# Mutating a minibinder against a Streptomyces DUF6083 protein

The surface this binder covers on the Streptomyces DUF6083 domain-containing protein has two parts: a helical face with exposed hydrophobic side chains flanked by acidic ones, and a neighbouring patch of loops and strand rich in aspartate.

Target: MGDTGTPQTAQEWADLQQAIDDDQGRDDGAIPGPEPAPACPGCGLAGDIHPTHYRWWIRLDPEDPEPLAAHTIPPRQRWHIDPDGTALNSRDDEPRPGQTCRISHHLVCPRAGRPDLAEWLTAWTAANEERATLLPSQLRVRGDAA

Starting binder, 74 residues: QKFRIFSFFNPSKGGYRIRRLILKFAEKLGDEELAREVREILEKYDNFEDLREALEKKHPEFAKKALDYLKSLR

Folding the sequences together gives this model.
């Protein structure tokens, strides 16, 4: 017969919450630890950094030039920003007509190597690759003789 | 029947995935009254620690089984 509510039980619950939250962060492509810089370490492009409710950060791809129609994005890939700035994933909820959403940068990062999820987003990933090659630091890398 | 909240619980509440697992476990037990009471607790508290304390106080036997279940998933 086990006692619930003991200090050891409370620690076990806390450890489980942490492990399960970490699994969610990894599944979402979120970033653990302190607030990251906006620039993606892989491709150099700046994204919008927002906290999540599971103590990780999500880098959202900027809405440029048009907001995304949520129905065009698969379930579990749709992000929204609430009024306090927290990024929220709508999971399996159906979007309302006309609703827009954001996506994680990692789905469209040219350095991410996610072909199984990026099929619909291949043009977007290619556009990001072009943007990344135009960054000042990336022009120097190519050894461009201009 | 019409379950239409953002990602089951409000995503801004801590511990979204662990709350979902606890509810699914309660539903598997086949005690509909318990599942309803557990759902009410899961939806009431924003902070997971407060939720855990309430669950252990109101349903200590379920809380122990739920802890064991969650450990078994690892």
């Amino acid at each position: 017969m086990g006692d619930t509510g003991t200090p050891q039980t409370a620690q076990e619950w806390a450890d489980l919450q942490q492990a399960i939250d970490d699994d969610q962060g990894r599944d979402d492509g979120a970033i653990p630890g302190p607030e990251p810089a906006p620039a993606c370490p892989g491709c150099g492009l700046a994204g919008d950094i927002h906290p999540t409710h599971y103590r990780w950060w999500i880098r959202l791809d900027p809405e440029d030039p048009e907001p995304l129609a949520a129905h065009t994005i698969p379930p579990r890939q749709r992000w929204h920003i609430d009024p306090d700035g927290t990024a929220l994933n709508s999971r399996d909820d159906e979007p309302r007509p006309g609703q827009t959403c954001r996506i994680s940068h990692h789905l469209v990062c040219p350095r991410a190597g996610r072909p199984d999820l990026a099929e619909w987003l291949t043009a977007w990933t290619a556009a990001n690759e072009e943007r990344a090659t135009l960054l000042p630091s990336q022009l120097r890398v190519r050894g461009d003789a201009a | 029947q019409k379950f239409r909240i953002f990602s089951f619980f409000n995503p801004s509440k801590g511990g979204y995935r662990i709350r979902r697992l606890i509810l699914k476990f309660a539903e598997k037990l086949g005690d509909e009254e318990l599942a309803r009471e557990v759902r009410e607790i899961l939806e009431k508290y924003d902070n997971f620690e407060d939720l855990r304390e309430a669950l252990e106080k109101k349903h200590p036997e379920f809380a122990k089984k739920a802890l064991d279940y969650l450990k078994s998933l690892r």

All structures and outcomes here are computed, so experiments might disagree. Each round mutates the parent sequence, meaning the best design so far. Residues belong to the binder unless labelled as the target's.

## Round 1: S12R, G14K, E33K

Loop residues S12 and G14 graze target H53, and G14 also brushes target Q17. E33, in helix 2, has no lasting contact. Put simply, these mutations are predicted to make the binder stick more tightly, and all are kept.

R12 and K14 retain those light contacts, K14 also reaches target R55, and K33 stays unengaged. Extra positive charge plausibly suits this acidic target, though no single mutation can be credited.

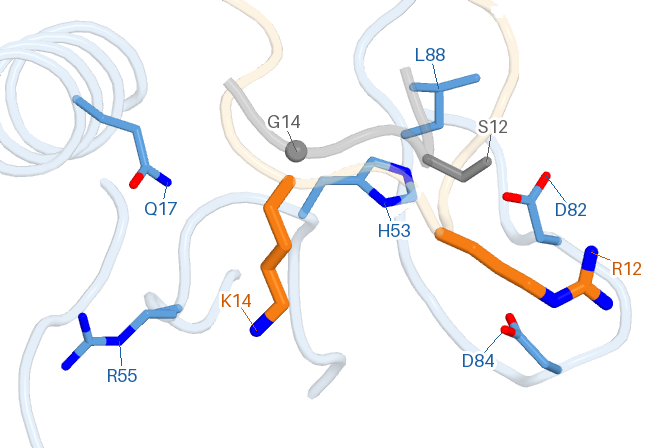
S12R and G14K near target H53, R55 and D82, with old side chains gray, new ones orange and target residues blue. These views use one predicted model apiece and draw its polar contacts as dashes; the text goes by what most predictions agree on, which may be fewer bonds.

## Round 2: G15L, F48V, A63V

Loop residue G15 skims target Q17 and D21, F48 (helix 3) rests against target W13 and Q17, and A63 (helix 4) grazes target W13. The modelled outcome for target engagement is a loss.

L15 meets target Q17 and both valines contact target W13, but the binder shifts and E56 loses its hydrogen bond to that tryptophan. Redistributing bulk around the ring may spoil the fit.

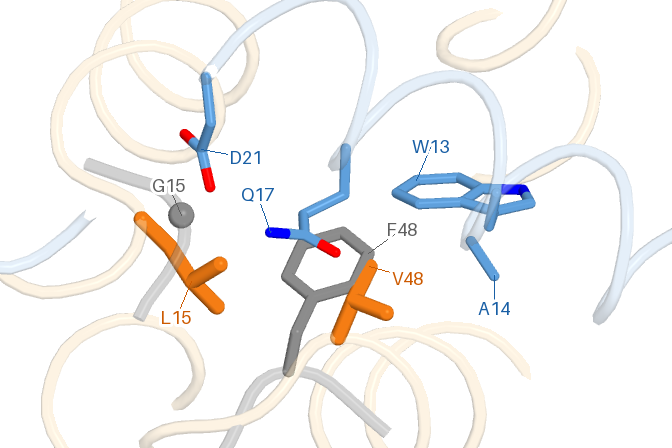
F48V and G15L beside target W13, A14, Q17 and D21.

## Round 3: S7N, P11T, E56N

In the loop, S7 hydrogen-bonds to target D93 and P11 brushes target H53. E56, in helix 3, hydrogen-bonds to target W13. For predicted binding, this combination is neutral, so the parent sequence stays.

Both hydrogen bonds disappear, while T11 leans on target R91 and R12 gains a backbone hydrogen bond to target H53. The gains and losses may cancel.

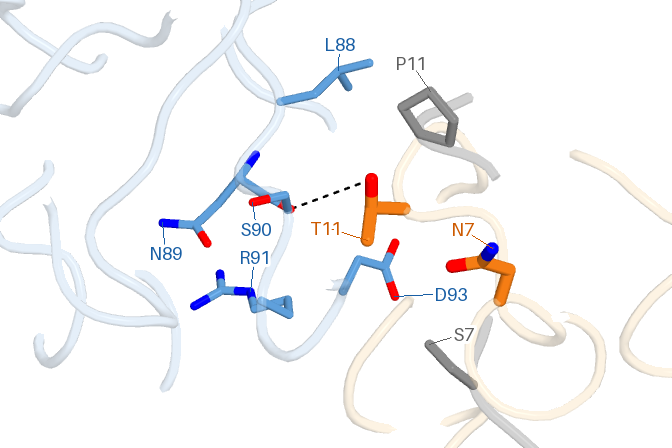
P11T and S7N near target R91 and D93, with the old binder overlaid on the new pose.

## Round 4: S7N, F9N, A63F

S7 bonds to target D93, loop residue F9 has no stable partner, and A63 lightly touches target W13. Against the target, this variant is expected to perform worse than the parent sequence.

Neither asparagine engages. F63 presses on target T9 and W13, the binder moves, and the E56 hydrogen bond breaks. As with valine, a larger residue 63 may crowd the tryptophan.

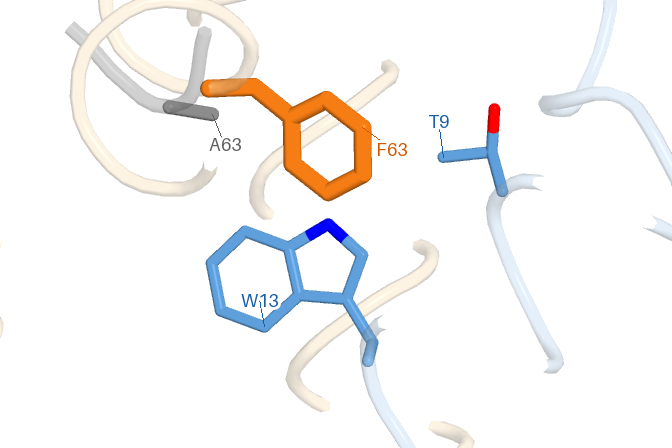
A63F beside target T9 and W13.

## Round 5: L21E, K71V

L21 (helix 1) sits against target I20, and K71 (helix 4) forms a salt bridge with target E12. The pair is predicted to make the binder stick far less tightly.

No reliable bound arrangement emerges. Placing a carboxylate against a hydrophobic side chain while removing a charge pair is a likely cause.

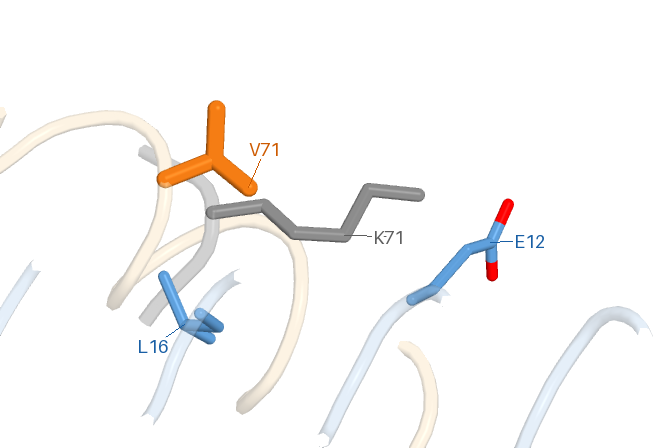
K71V with target E12 and L16.

## Round 6: I18L, R52W

I18 (helix 1) nestles among target L16, Q17 and I20, while R52 (helix 3) lies against target A10 and W13. The computed result is a loss of engagement.

The binder docks differently, with L18 on target W13 and Q17, and W52 on target T6 and W13. Shape probably matters here as well as hydrophobicity.

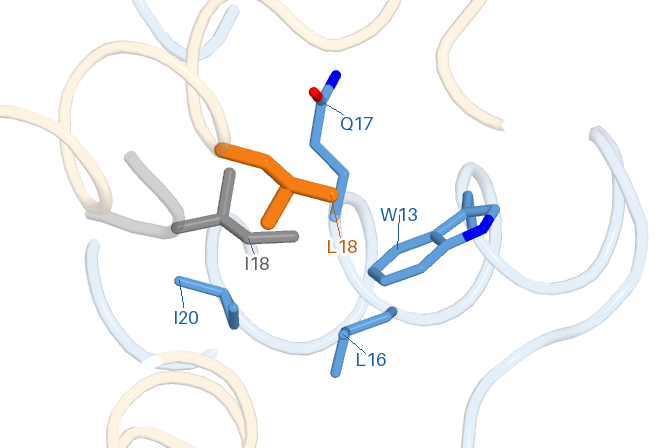
I18L among target W13, L16, Q17 and I20.

## Round 7: K14H, R17F, A63L

K14 skims target Q17, H53 and R55, and A63 grazes target W13. R17, in helix 1, lies along target I20 and Q24 and pairs with target D27, despite the nearby positive charge of target R91. For modelled binding, these mutations are strongly detrimental.

The complex cannot be placed with confidence. Lost positive charge and crowding at position 63 could both contribute.

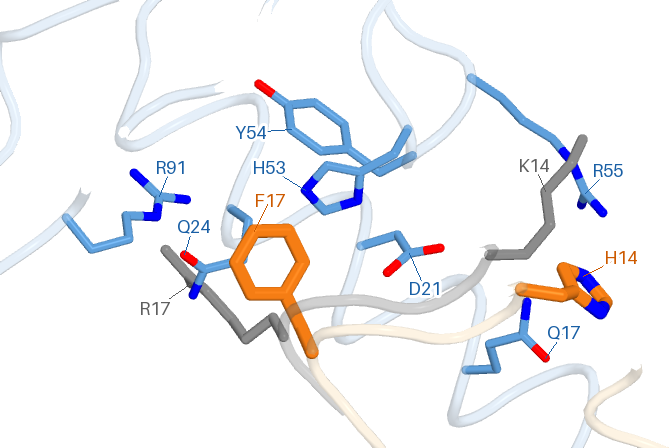
R17F and K14H near target Q24, H53 and R91.

## Round 8: F9K, K14E, K71V

F9 is unengaged, K14 touches the target only lightly, and K71 pairs with target E12. This variant is predicted to perform worse than the parent sequence.

None of the new side chains holds a contact, and the binder shifts, separating R17 from target D27. The missing salt bridges likely outweigh a regained contact between Y16 and target H53.

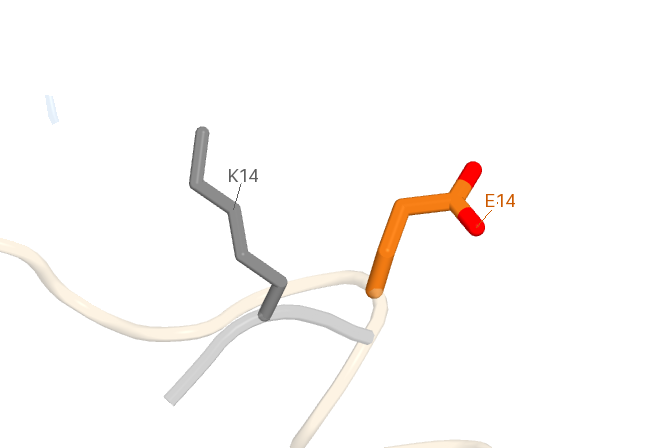
K14E, with the old binder overlaid on the new pose and no target residue near enough to draw.

## Round 9: F9Y, L67P

F9 has no steady partner, whereas L67 (helix 4) rests on target W13. In short, the mutations loosen predicted binding.

Y9 stays free. P67 contacts target E12 and W13, but the E56 hydrogen bond goes and D68 approaches the like-charged target E12. Proline lacks a backbone NH and may distort the helix.

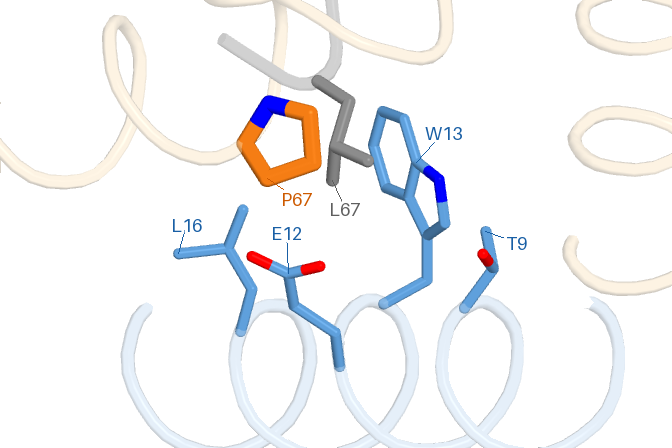
L67P near target E12, W13 and L16.

## Round 10: R17P, R74N

R17 bridges to target D27, and R74, on the C-terminal tail, grazes target D23. The modelled outcome is a large loss of engagement.

P17 touches target Q24 and Y54 without the salt bridge, N74 brushes target A19, and Y16 trades target R91 for H53. Removing both arginines probably weakens attraction, and proline may also strain helix 1.

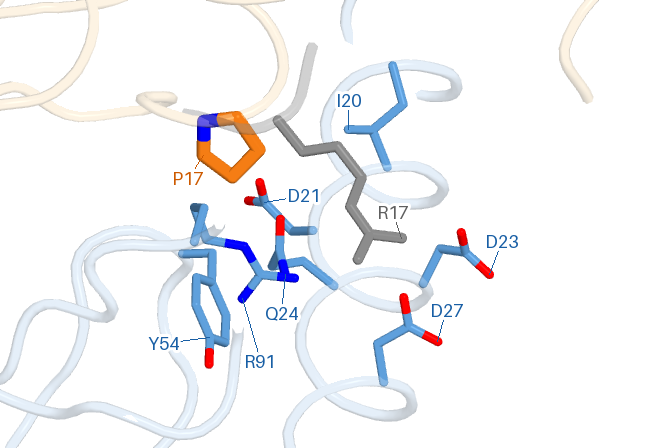
R17P near target Q24, D27 and Y54.

## Round 11: S7N, P11N, I18K

S7 bonds to target D93, P11 skims target H53, and I18 fits against target L16, Q17 and I20. For predicted binding, the set is severely detrimental.

No dependable pose results. Burying lysine's charge is the leading suspect, since round 3 tolerates mutations at positions 7 and 11, but I18K is not tested alone.

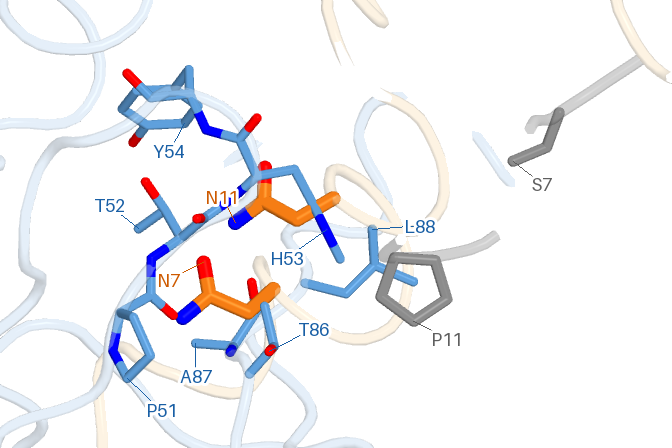
P11N and S7N near target H53 and L88, with the variant overlaid on the earlier pose.

## Round 12: R17Y, R74N

R17 spans target I20, Q24 and D27, while R74 just reaches target D23. The variant is expected to perform far worse than the parent sequence.

Its placement is uncertain. Tyrosine offers bulk but no salt bridge, which may explain the drop, although every R17 replacement comes with other mutations.

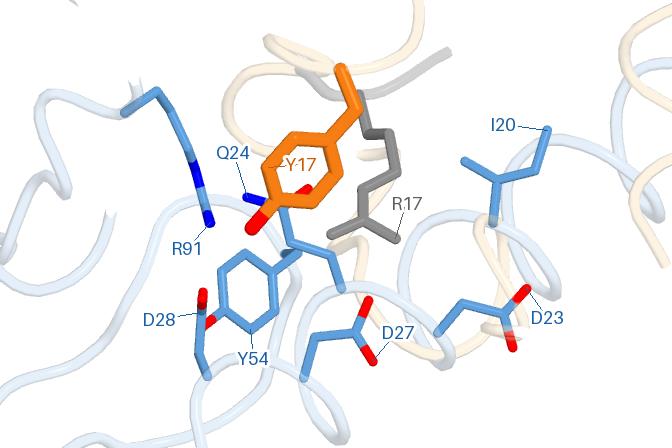
R17Y near target I20, Q24 and D27, overlaid on the earlier pose.

## Round 13: R52W, E56N

R52 covers target A10 and W13, and E56 hydrogen-bonds to the same tryptophan. Together, the mutations are predicted to make the binder hold much less tightly.

There is no trustworthy pose to inspect. E56N is tolerated in round 3 and both R52W variants lose ground, so suspicion falls on the rigid ring at position 52.

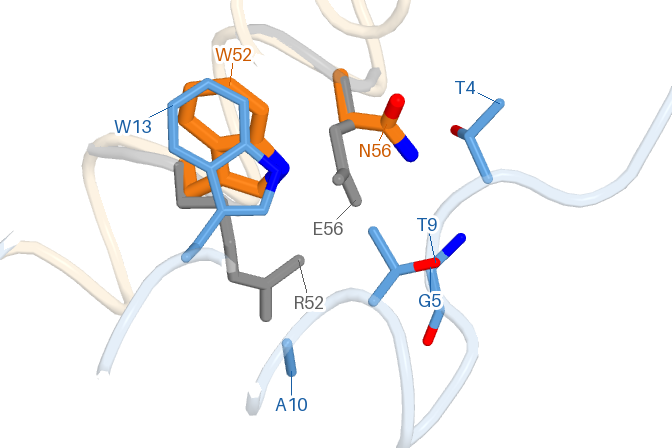
R52W and E56N near target A10 and W13, overlaid on the earlier pose.

## Round 14: F6L, S7G, L21M

Loop residue F6 has no lasting contact, S7 bonds to target D93, and L21 rests on target I20. The computed outcome for engagement is an improvement, and this becomes the parent sequence.

L6 grazes target D92, G7 gives up the hydrogen bond, and M21 stays on target I20. These contacts do not explain the gain, though flexible methionine or a freer loop might ease the fit.

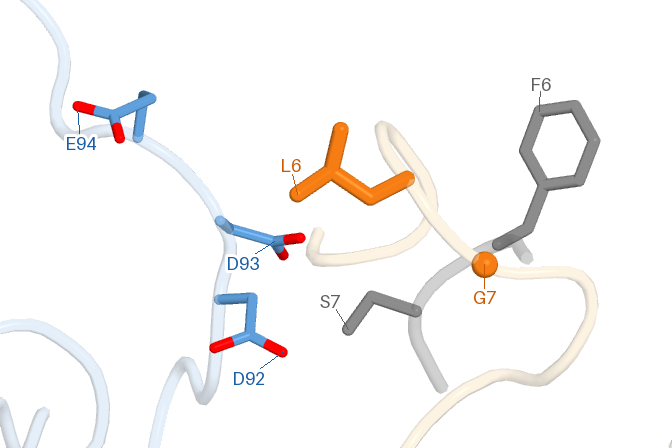
F6L and S7G beside target D92, D93 and E94.

## Round 15: R12G, L70I, R74A

In this parent sequence, R12 lies against target H53, D82 and L88, with a backbone hydrogen bond to the histidine and a salt bridge to the aspartate. L70 (helix 4) covers target W13 and L16, while R74 touches target L16 and pairs with target D23. For modelled binding, the mutations are highly detrimental.

I70 keeps its partners, but G12 only brushes target H53, A74 disengages and the binder shifts. Losing the arginines' packing and salt bridges is the likeliest reason.

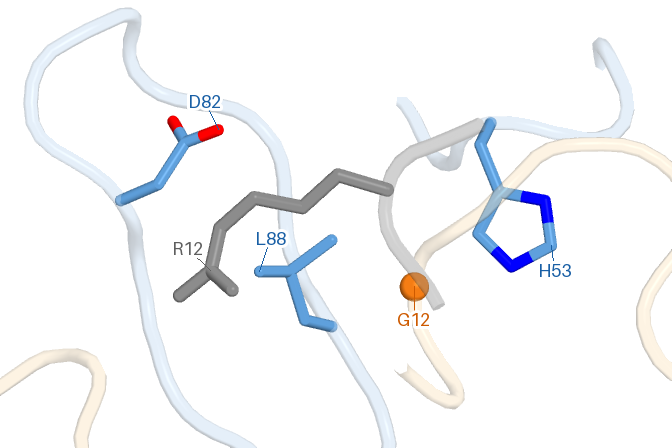
R12G with target H53, D82 and L88.

## Round 16: F8Q, L23M

Neither F8, in the loop, nor L23, in helix 1, contacts the target consistently. This variant is predicted to perform better than the parent sequence, and both mutations are kept.

Q8 settles against target D92 and hydrogen-bonds to its backbone, while R20 gains a salt bridge to the same aspartate. M23 remains unengaged. A polar residue plausibly suits this acidic loop, though the two mutations are not separated.

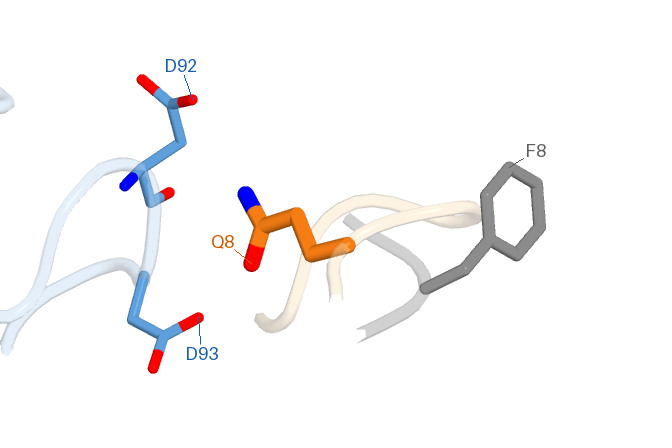
F8Q near target D92 and D93, with the old binder overlaid on the new pose.

## The resulting design

The best design carries F6L, S7G, F8Q, S12R, G14K, L21M, L23M and E33K. It is predicted to bind far better than the start, with a confidently modelled interface.

Final sequence: QKFRILGQFNPRKKGYRIRRMIMKFAEKLGDEKLAREVREILEKYDNFEDLREALEKKHPEFAKKALDYLKSLR

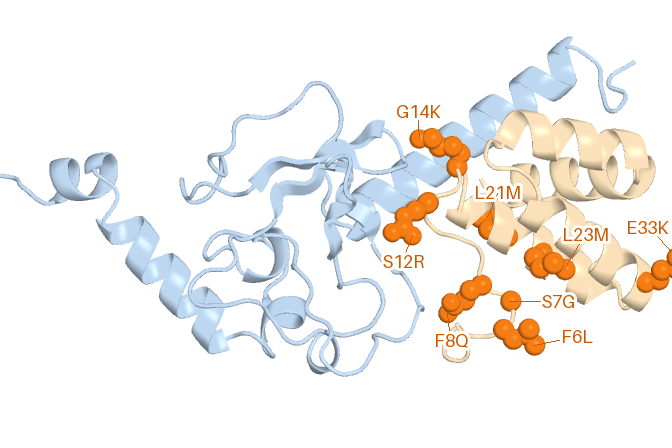
The final complex, with the target pale blue, the binder pale orange and mutated side chains as orange spheres.

## What this target wants

The predictions favor a closely fitted hydrophobic surface over target W13, L16 and I20, supplied by I18, M21, I22, F48, L67 and L70. R52 adds packing against the tryptophan, and E56 a hydrogen bond that appears dispensable.

Around that core, they favor positive side chains facing the target's acids: R17 to target D27, R12 to target D82, K71 to target E12, R74 to target D23, R20 to target D92 and R4 to target D93. A hydrogen-bonding residue such as glutamine suits position 8.

Because mutations come in groups, lessons about single positions remain inferences. The predictions argue against charge at 18 or 21, extra bulk at 63, tryptophan at 52, proline in the contacting helices, and removing the basic side chains at 12, 17, 71 and 74.